A tryptophan on a β-strand stood out in an otherwise helical site on the target, a type II toxin-antitoxin system RelE/ParE family toxin from Parabacteroides. The binder was a nanobody (VHH). All structures and effects on binding described here were computed rather than measured, and may be mistaken.

Target sequence: MVTHLDWSAKARRNLNQIFVYYKKKSGQAAVRLFNKILDEAETLLIFPEAGKIEPLGEDMQICYRSLVIEKHFKLIYYSKNDAIRIVAIWDCRRNPSSFKQFVGK

Starting nanobody: EVQLQESGGGLVQAGGSLRLSCAASGRTFRIFSIGWFRQAPGKEREFVAEIVLLIGEKYYADSVKGRFTISRDNAKNTVYLQMNSLKPEDTAVYYCAAKGRDNPDYDYWGQGTQVTVSS

Folding the sequences together gives this model.
Amino acid sequence: MVTHLDWSAKARRNLNQIFVYYKKKSGQAAVRLFNKILDEAETLLIFPEAGKIEPLGEDMQICYRSLVIEKHFKLIYYSKNDAIRIVAIWDCRRNPSSFKQFVGK
Amino acid sequence: EVQLQESGGGLVQAGGSLRLSCAASGRTFRIFSIGWFRQAPGKEREFVAEIVLLIGEKYYADSVKGRFTISRDNAKNTVYLQMNSLKPEDTAVYYCAAKGRDNPDYDYWGQGTQVTVSS
Repeated sequence: MVTHLDWSAKARRNLNQIFVYYKKKSGQAAVRLFNKILDEAETLLIFPEAGKIEPLGEDMQICYRSLVIEKHFKLIYYSKNDAIRIVAIWDCRRNPSSFKQFVGK
Repeated sequence: EVQLQESGGGLVQAGGSLRLSCAASGRTFRIFSIGWFRQAPGKEREFVAEIVLLIGEKYYADSVKGRFTISRDNAKNTVYLQMNSLKPEDTAVYYCAAKGRDNPDYDYWGQGTQVTVSS
């Protein structure tokens, strides 16, 4: 049974970068987006397979899933024991060929 | 909902150091940020520092930059304020406060801890 979210260091850095970027434009928009991302991630505690199997990661060792947030961000994650491990927040506007390096580190 | 408990206040000489702790309990997964505020007698409560819990982004009042450091123990739901190079002007009741993800304002406040800096 899934009981918690496990945010990777990369995912926390991605979220920080998004937050800081949007705060320059609007503090309220940055907080709303931050909270939206967290709320969407929390749905995975109830529905761990809510994200689609990520096509850009299909030939990787781990079966990554993705949940689209706010049109062009993907929350990249997989199930690990009793946790959902969130490994990255991917910007869908980036070149798809860089996905494996971004997710894999 | 969320309960906050400060500790670590006390009397310290100017130039000294003190570390305050803010222990959070209850529905802590819904906290966006924890901040420190202070209020000297006869003055308005003023912002000191804030940390956004998940991402570790930190903010400081100009009056404490370089002297105070806010940090978090991820394992214990505890936020710290390390206060170095203390001045008599830092004398105040220090409060920790939490901003929930559902509300843009600080809704949860601790009871306060007295910090007194003597000459």

Numbering ran sequentially along each chain, without an antibody scheme. In the starting model, CDR2 covered a largely hydrophobic patch. Its Leu54 lay against the toxin's Trp7, Arg12, Leu15, Phe34 and Leu38, its Ile55 against Leu15, Asn16, Phe19 and Phe34, and its Val52 against Phe34. Further along that loop, Glu57 hydrogen-bonded to the toxin's Asn16, and Tyr59 rested on the toxin's Lys23.

From CDR1, Phe32 met the toxin's Phe19, Val31 and Phe34, and Arg30 formed a salt bridge with the toxin's Glu42. From CDR3, Arg101 paired with the toxin's Asp39 and Glu42, leaned on Leu38 and used its backbone to hydrogen-bond to Asn35. Each step was made on the best design so far, the incumbent, and compared with it.

Step 1 changed the nanobody's phenylalanine 29 to serine in CDR1, and glycine 100 to serine and proline 104 to leucine in CDR3, for a predicted gain. Phe29 had only grazed the toxin's Glu42, and neither serine held a lasting contact. Leu104 reached the toxin's Val31, a hydrophobic contact the proline had lacked. Nearby, the nanobody's Arg101 added hydrogen bonds to the toxin's Asn35, although framework Arg72 came close to the like-charged Arg12 of the toxin. A better-seated CDR3 may explain the gain, and all three changes were carried forward.

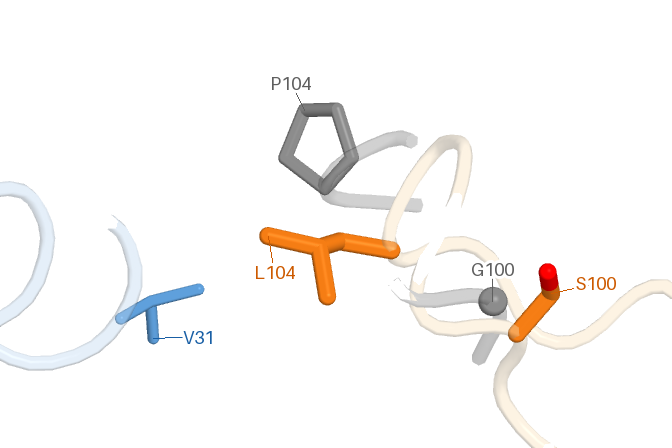
Proline 104 to leucine and glycine 100 to serine with the toxin's Val31, showing old side chains in gray, new ones in orange and target residues in blue. Throughout, dashed lines are the polar contacts of just the one model drawn; the discussion ignores those that don't recur across predictions.

Step 2 changed leucine 54 to methionine and isoleucine 55 to asparagine, and brought a large predicted loss. The two original CDR2 residues had covered the toxin from Trp7 across to Phe19, whereas the variant could not be placed reliably. A flexible methionine and a polar amide probably matched that greasy surface less well than two branched hydrocarbons.

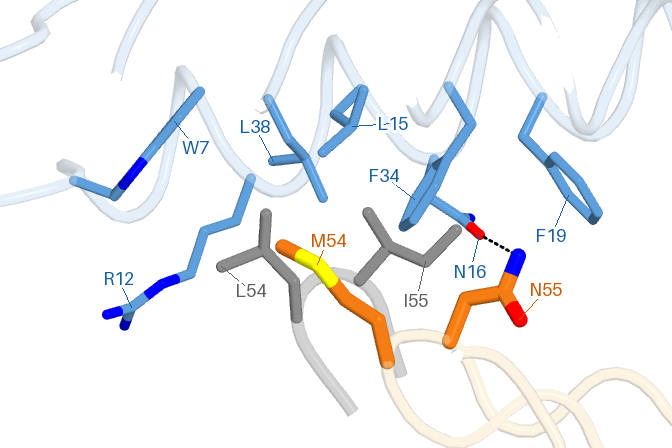
Leucine 54 to methionine and isoleucine 55 to asparagine, near the toxin's Trp7, Leu15, Phe19 and Phe34.

In step 3, arginine 30 to asparagine and leucine 54 to threonine gave a large predicted loss. In the incumbent, Arg30 bridged to both Asp39 and Glu42 of the toxin. No dependable model of the new complex emerged, but asparagine lacked the charge for those bridges, and threonine was likely too short and polar to fill the leucine's place.

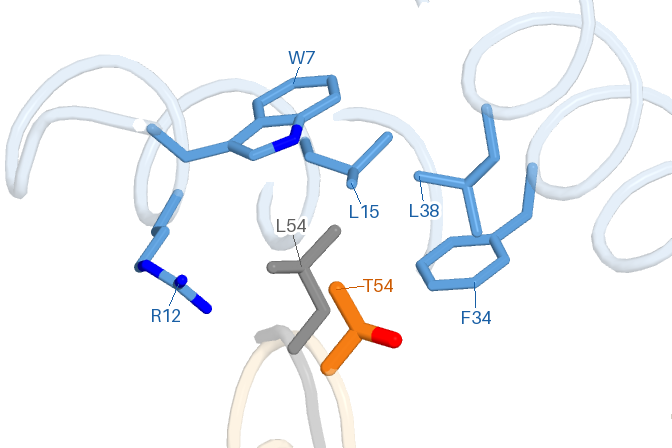
Leucine 54 to threonine, among the toxin's Trp7, Arg12, Leu15, Phe34 and Leu38.

Step 4 combined phenylalanine 32 to isoleucine, leucine 54 to arginine and arginine 101 to glycine. The predicted loss was large, and the nanobody's position became uncertain. Glycine removed the side chain that had paired with the toxin's Asp39 and Glu42, while an arginine at 54 would have brought positive charge into a hydrophobic patch beside the toxin's Arg12. The ring that had met the toxin's Phe19 and Phe34 also went, so the cost could not be apportioned.

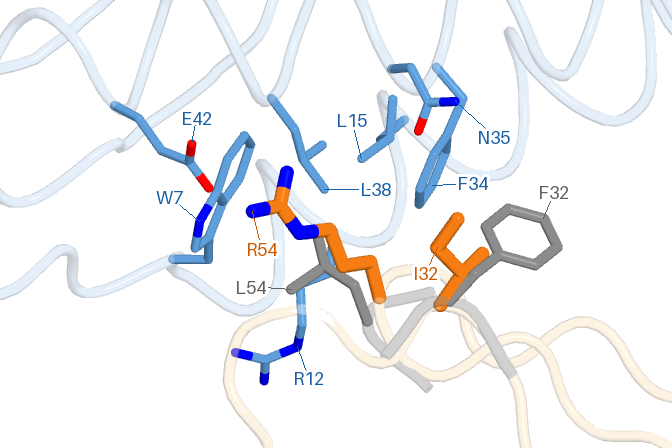
Leucine 54 to arginine and phenylalanine 32 to isoleucine, overlaid on the earlier pose with the toxin's Trp7, Arg12, Phe34 and Asn35.

Leucine 54 to glutamate and tyrosine 59 to serine, in step 5, produced a large predicted loss. Tyr59 had both rested on and hydrogen-bonded to the toxin's Lys23, and the variant had no convincing placement. A glutamate at 54 could in principle have paired with the toxin's Arg12, but burying a carboxylate among nonpolar neighbours plausibly cost more than that would return.

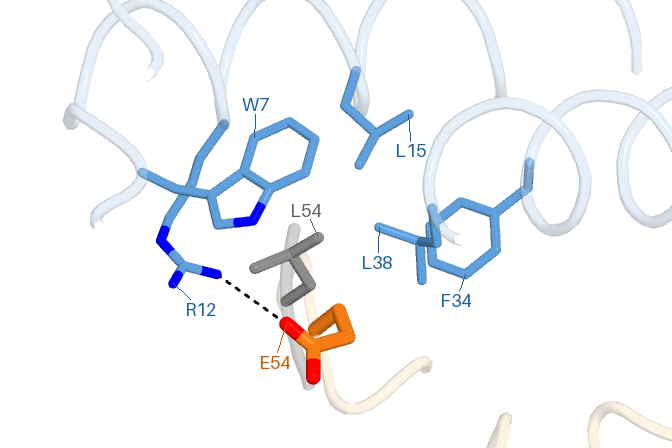
Leucine 54 to glutamate, beside the toxin's Trp7, Arg12, Leu15, Phe34 and Leu38.

Step 6 made valine 52 to histidine and leucine 54 to isoleucine its two changes, at a large predicted loss. Both original residues had touched the toxin's Phe34, and no trustworthy arrangement replaced theirs. Isoleucine kept leucine's size and greasiness but branched closer to the backbone, so shape may have mattered. Equally, the larger, more polar histidine may not have fitted.

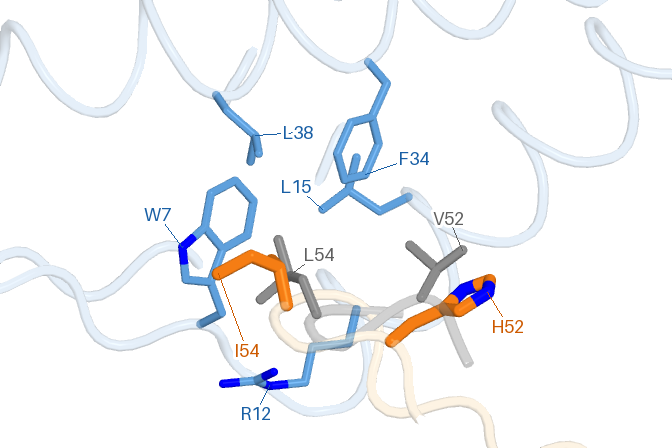
Leucine 54 to isoleucine and valine 52 to histidine, with the toxin's Trp7, Phe34 and Leu38.

For step 7, the changes were phenylalanine 32 to valine, isoleucine 55 to leucine and arginine 101 to asparagine, and the result was a large predicted loss. The complex was too uncertain to read new contacts from. The first two changes reshaped side chains that had lain on the toxin's Phe19 and Phe34, and the third removed the charge facing its Asp39 and Glu42. Either effect could have contributed.

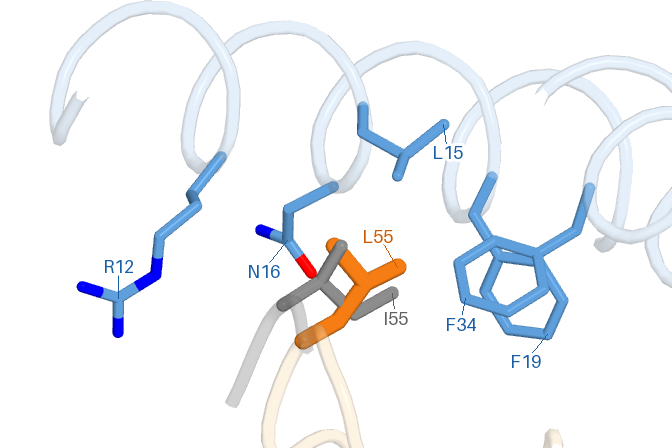
Isoleucine 55 to leucine, near the toxin's Leu15, Asn16, Phe19 and Phe34.

Step 8 paired isoleucine 55 to tyrosine with arginine 101 to aspartate. A large predicted loss followed, with no settled binding geometry. Aspartate would have faced the toxin's Asp39 and Glu42 with a like charge, probably turning attraction into repulsion. Tyrosine may also have been too bulky for the isoleucine's spot between the toxin's Leu15 and Phe19.

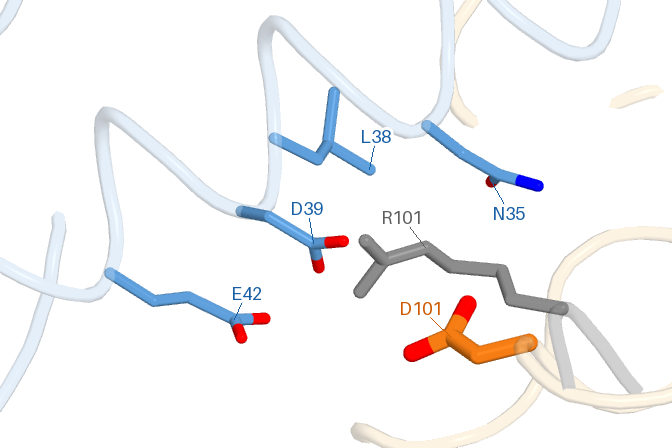
Arginine 101 to aspartate, superimposed on the earlier pose with the toxin's Asn35, Leu38, Asp39 and Glu42.

Valine 52 to phenylalanine and isoleucine 55 to methionine made up step 9, a large predicted loss. Two compact, β-branched residues that had shared the toxin's Phe34 gave way to longer ones, and the model found no clear fit. Since both replacements were hydrophobic, greasiness alone seemed insufficient for this part of CDR2.

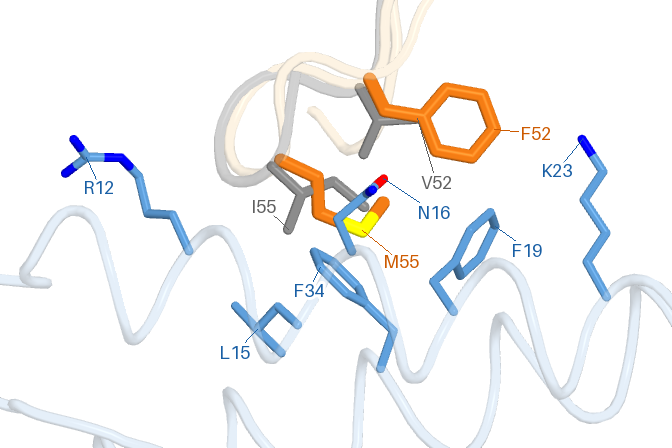
Isoleucine 55 to methionine and valine 52 to phenylalanine, with the toxin's Leu15, Phe19, Lys23 and Phe34.

In step 10, changing leucine 54 to asparagine and tyrosine 59 to tryptophan led to a large predicted loss. The variant's contacts could not be established. Asparagine resembled leucine in outline, but its amide would have been poorly satisfied against the toxin's Trp7 and Leu38. Tryptophan meanwhile put a bulkier ring, with no hydroxyl, where tyrosine had met the toxin's Lys23.

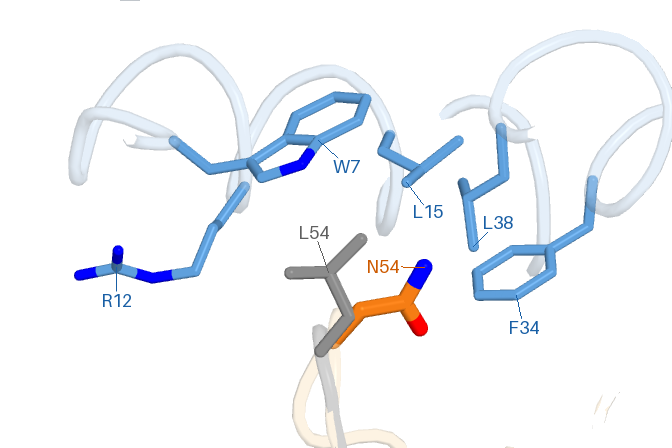
Leucine 54 to asparagine, set on the earlier pose among the toxin's Trp7, Leu15, Phe34 and Leu38.

Step 11 changed phenylalanine 32 to asparagine and tyrosine 59 to threonine, and brought a predicted gain. Asn32 stayed against the toxin's Phe34 and traded contact with Phe19 for a hydrogen bond to Asn35. Thr59 kept a hydrogen bond to the toxin's Lys23 without the ring's packing. The nanobody's Val52 and Glu57 now reached the toxin's Phe19, suggesting that removing two aromatic rings let CDR2 settle differently.

In exchange, the nanobody's Leu54 left the toxin's Leu15, its Glu57 lost the bond to Asn16, and its Arg101 lost the bond to the backbone of Asn35. Neither change was tested alone, and both joined the incumbent.

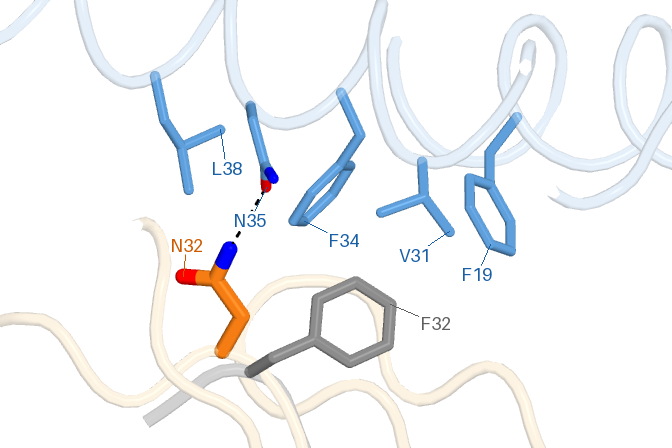
Phenylalanine 32 to asparagine, with the toxin's Phe19, Val31, Phe34, Asn35 and Leu38.

Step 12, leucine 54 to glutamine with arginine 101 to isoleucine, was a large predicted loss. By then Leu54 lay on the toxin's Trp7, Arg12 and Leu38, and Arg101 ran along its Asn35 and Leu38 to the acidic pair, Asp39 and Glu42. The variant had no reliable orientation, perhaps because it offered a polar group to the greasy patch and a greasy one to the acids.

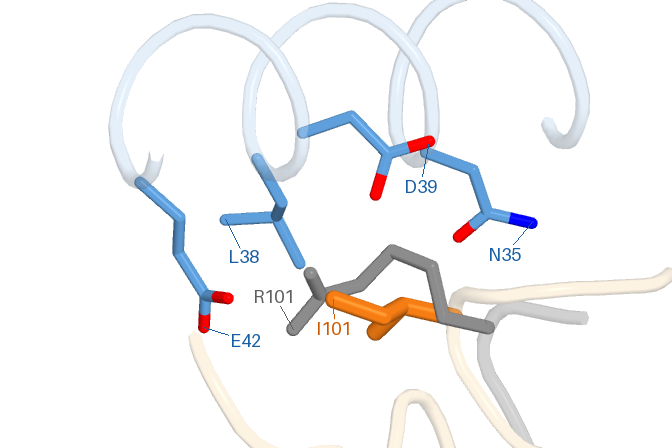
Arginine 101 to isoleucine, beside the toxin's Asn35, Leu38, Asp39 and Glu42.

With leucine 54 to aspartate and arginine 101 to lysine, step 13 showed a large predicted loss and left the binding mode unresolved. Lysine preserved the charge facing the toxin's Asp39 and Glu42, though not arginine's broad, flat hydrogen-bonding group. A short, charged aspartate near the toxin's Trp7 could have caused the loss by itself, so lysine's suitability remained open.

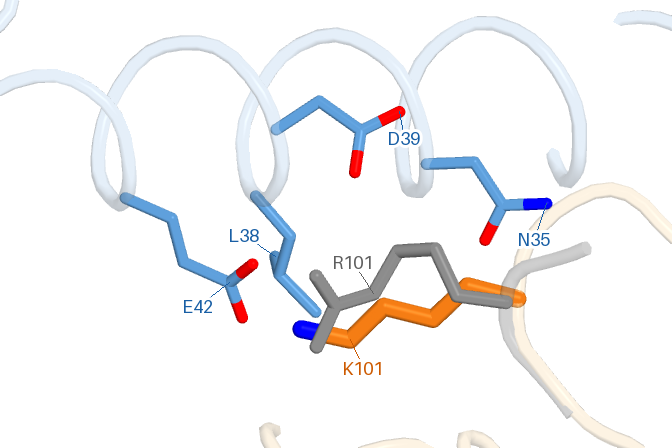
Arginine 101 to lysine, overlaid on the earlier pose with the toxin's Asn35, Leu38, Asp39 and Glu42.

Step 14 introduced leucine 54 to asparagine and threonine 59 to proline, for a large predicted loss. No credible complex was obtained. Besides the polar amide facing the toxin's Trp7 and Leu38, proline had no hydroxyl to offer the toxin's Lys23 and may have distorted the nanobody's backbone at the end of CDR2.

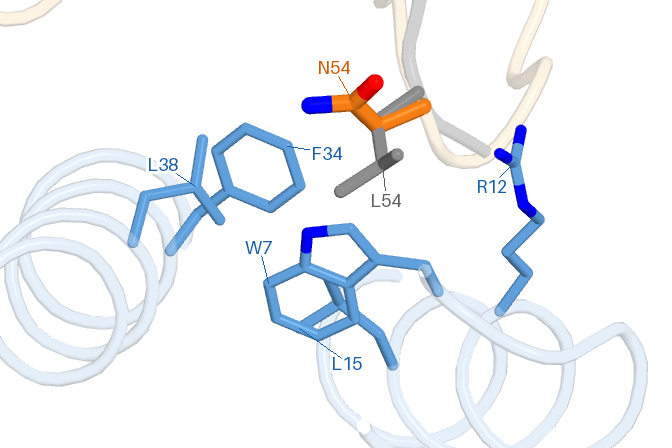
Leucine 54 to asparagine, placed on the earlier pose near the toxin's Trp7, Arg12 and Leu38.

Isoleucine 55 to valine and threonine 59 to isoleucine came in step 15, and the predicted loss was large. Here the contacts could be read. Val55 kept the toxin's Leu15, Asn16 and Phe34 but fell short of Phe19, and Ile59, lacking a hydroxyl, only brushed its Lys23. The nanobody's Val52 also lost Phe19, and its Asn32 lost Phe34. Its Leu54 and Glu57 regained Leu15 and Asn16 respectively, which apparently did not offset the missing bond to the lysine and thinner cover of the two rings.

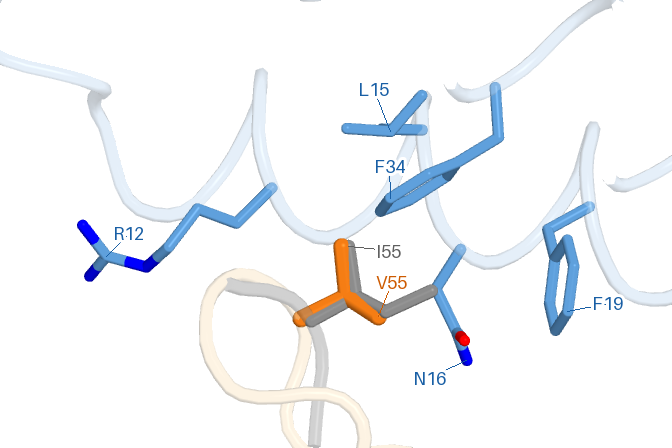
Isoleucine 55 to valine, with the toxin's Leu15, Asn16, Phe19 and Phe34.

In step 16, arginine 30 to serine and leucine 104 to phenylalanine resulted in a large predicted loss. Ser30 made no lasting contact where arginine had bridged to the toxin's Asp39 and Glu42, while Phe104 simply kept the contact with its Val31. The nanobody's Asn32, Val52 and Leu54 lost their links to the toxin's Asn35, Phe19 and Arg12 respectively, although contacts with its Leu15 and Asn16 returned. The missing salt bridges were a likely cause, but the larger ring may also have shifted the fit.

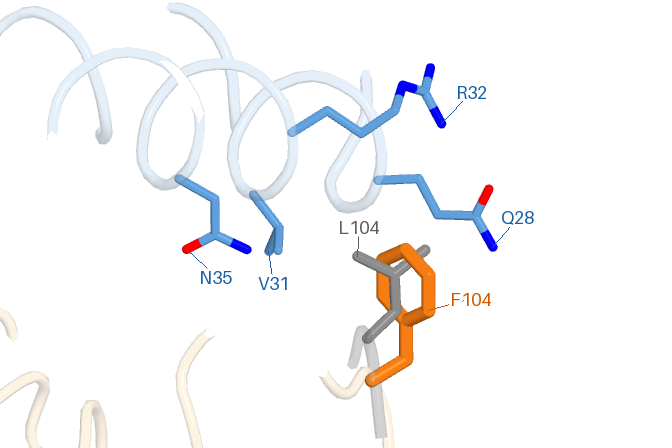
Leucine 104 to phenylalanine, near the toxin's Gln28, Val31, Arg32 and Asn35.

Step 17 changed lysine 99 to methionine and asparagine 103 to alanine, both in CDR3, and yielded a predicted gain. Lys99 had had no stable partner on the toxin, whereas the uncharged Met99 lay against its Val31. Asn103 had only skimmed the toxin's Asn35, whereas Ala103 hydrogen-bonded to it through the main chain. The nanobody's Glu50 also gained a salt bridge with the toxin's Lys23, while Leu54 lost the toxin's Arg12. Together the changes may have let CDR3 sit closer to the helix, and both were kept.

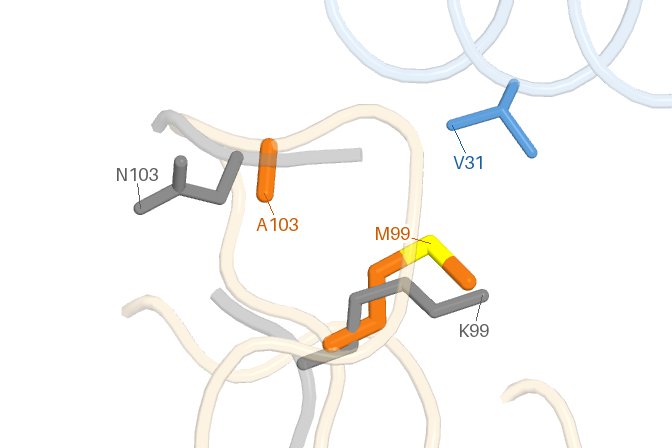
Asparagine 103 to alanine and lysine 99 to methionine, with the toxin's Val31.

The best design carried the changes of steps 1, 11 and 17: Ser29, Asn32, Thr59, Met99, Ser100, Ala103 and Leu104. It showed a large predicted gain over the start, and its interface was modelled with confidence.

Final nanobody: EVQLQESGGGLVQAGGSLRLSCAASGRTSRINSIGWFRQAPGKEREFVAEIVLLIGEKTYADSVKGRFTISRDNAKNTVYLQMNSLKPEDTAVYYCAAMSRDALDYDYWGQGTQVTVSS

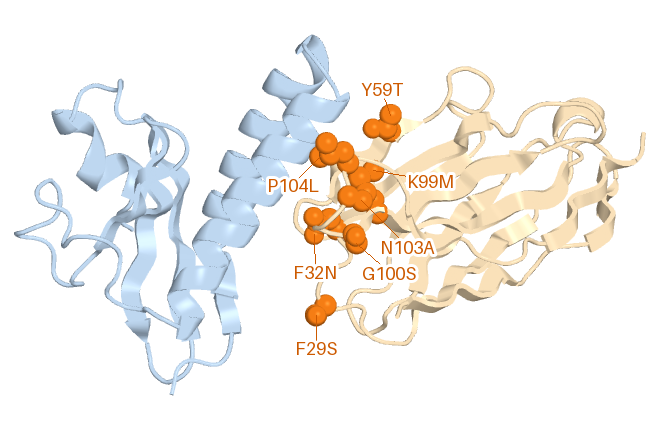
The whole final complex, with the toxin in pale blue, the nanobody in pale orange and side chains that differ from the start as orange spheres.

Against this toxin, the predictions favored a binder with a compact aliphatic core in CDR2: Leu54 on the toxin's Trp7 and Leu38, and Val52 and Ile55 on its Phe19 and Phe34. Beside that core they favored arginines at binder positions 30 and 101, facing the toxin's Asp39 and Glu42. Every step that altered any of these five positions gave a large predicted loss, although none was altered alone.

The room for predicted gains lay around those anchors. The models favored nonpolar side chains at binder positions 99 and 104 over the toxin's Val31, an asparagine at 32 and the backbone of a small residue at 103 to bond with its Asn35, and a small hydroxyl-bearing residue at 59 with Glu50 to meet its Lys23. They argued against polar, charged or bulky residues in the CDR2 core, against removing or reversing the positive charges opposite the acidic pair, and against assuming that swaps among leucine, isoleucine and valine would be harmless.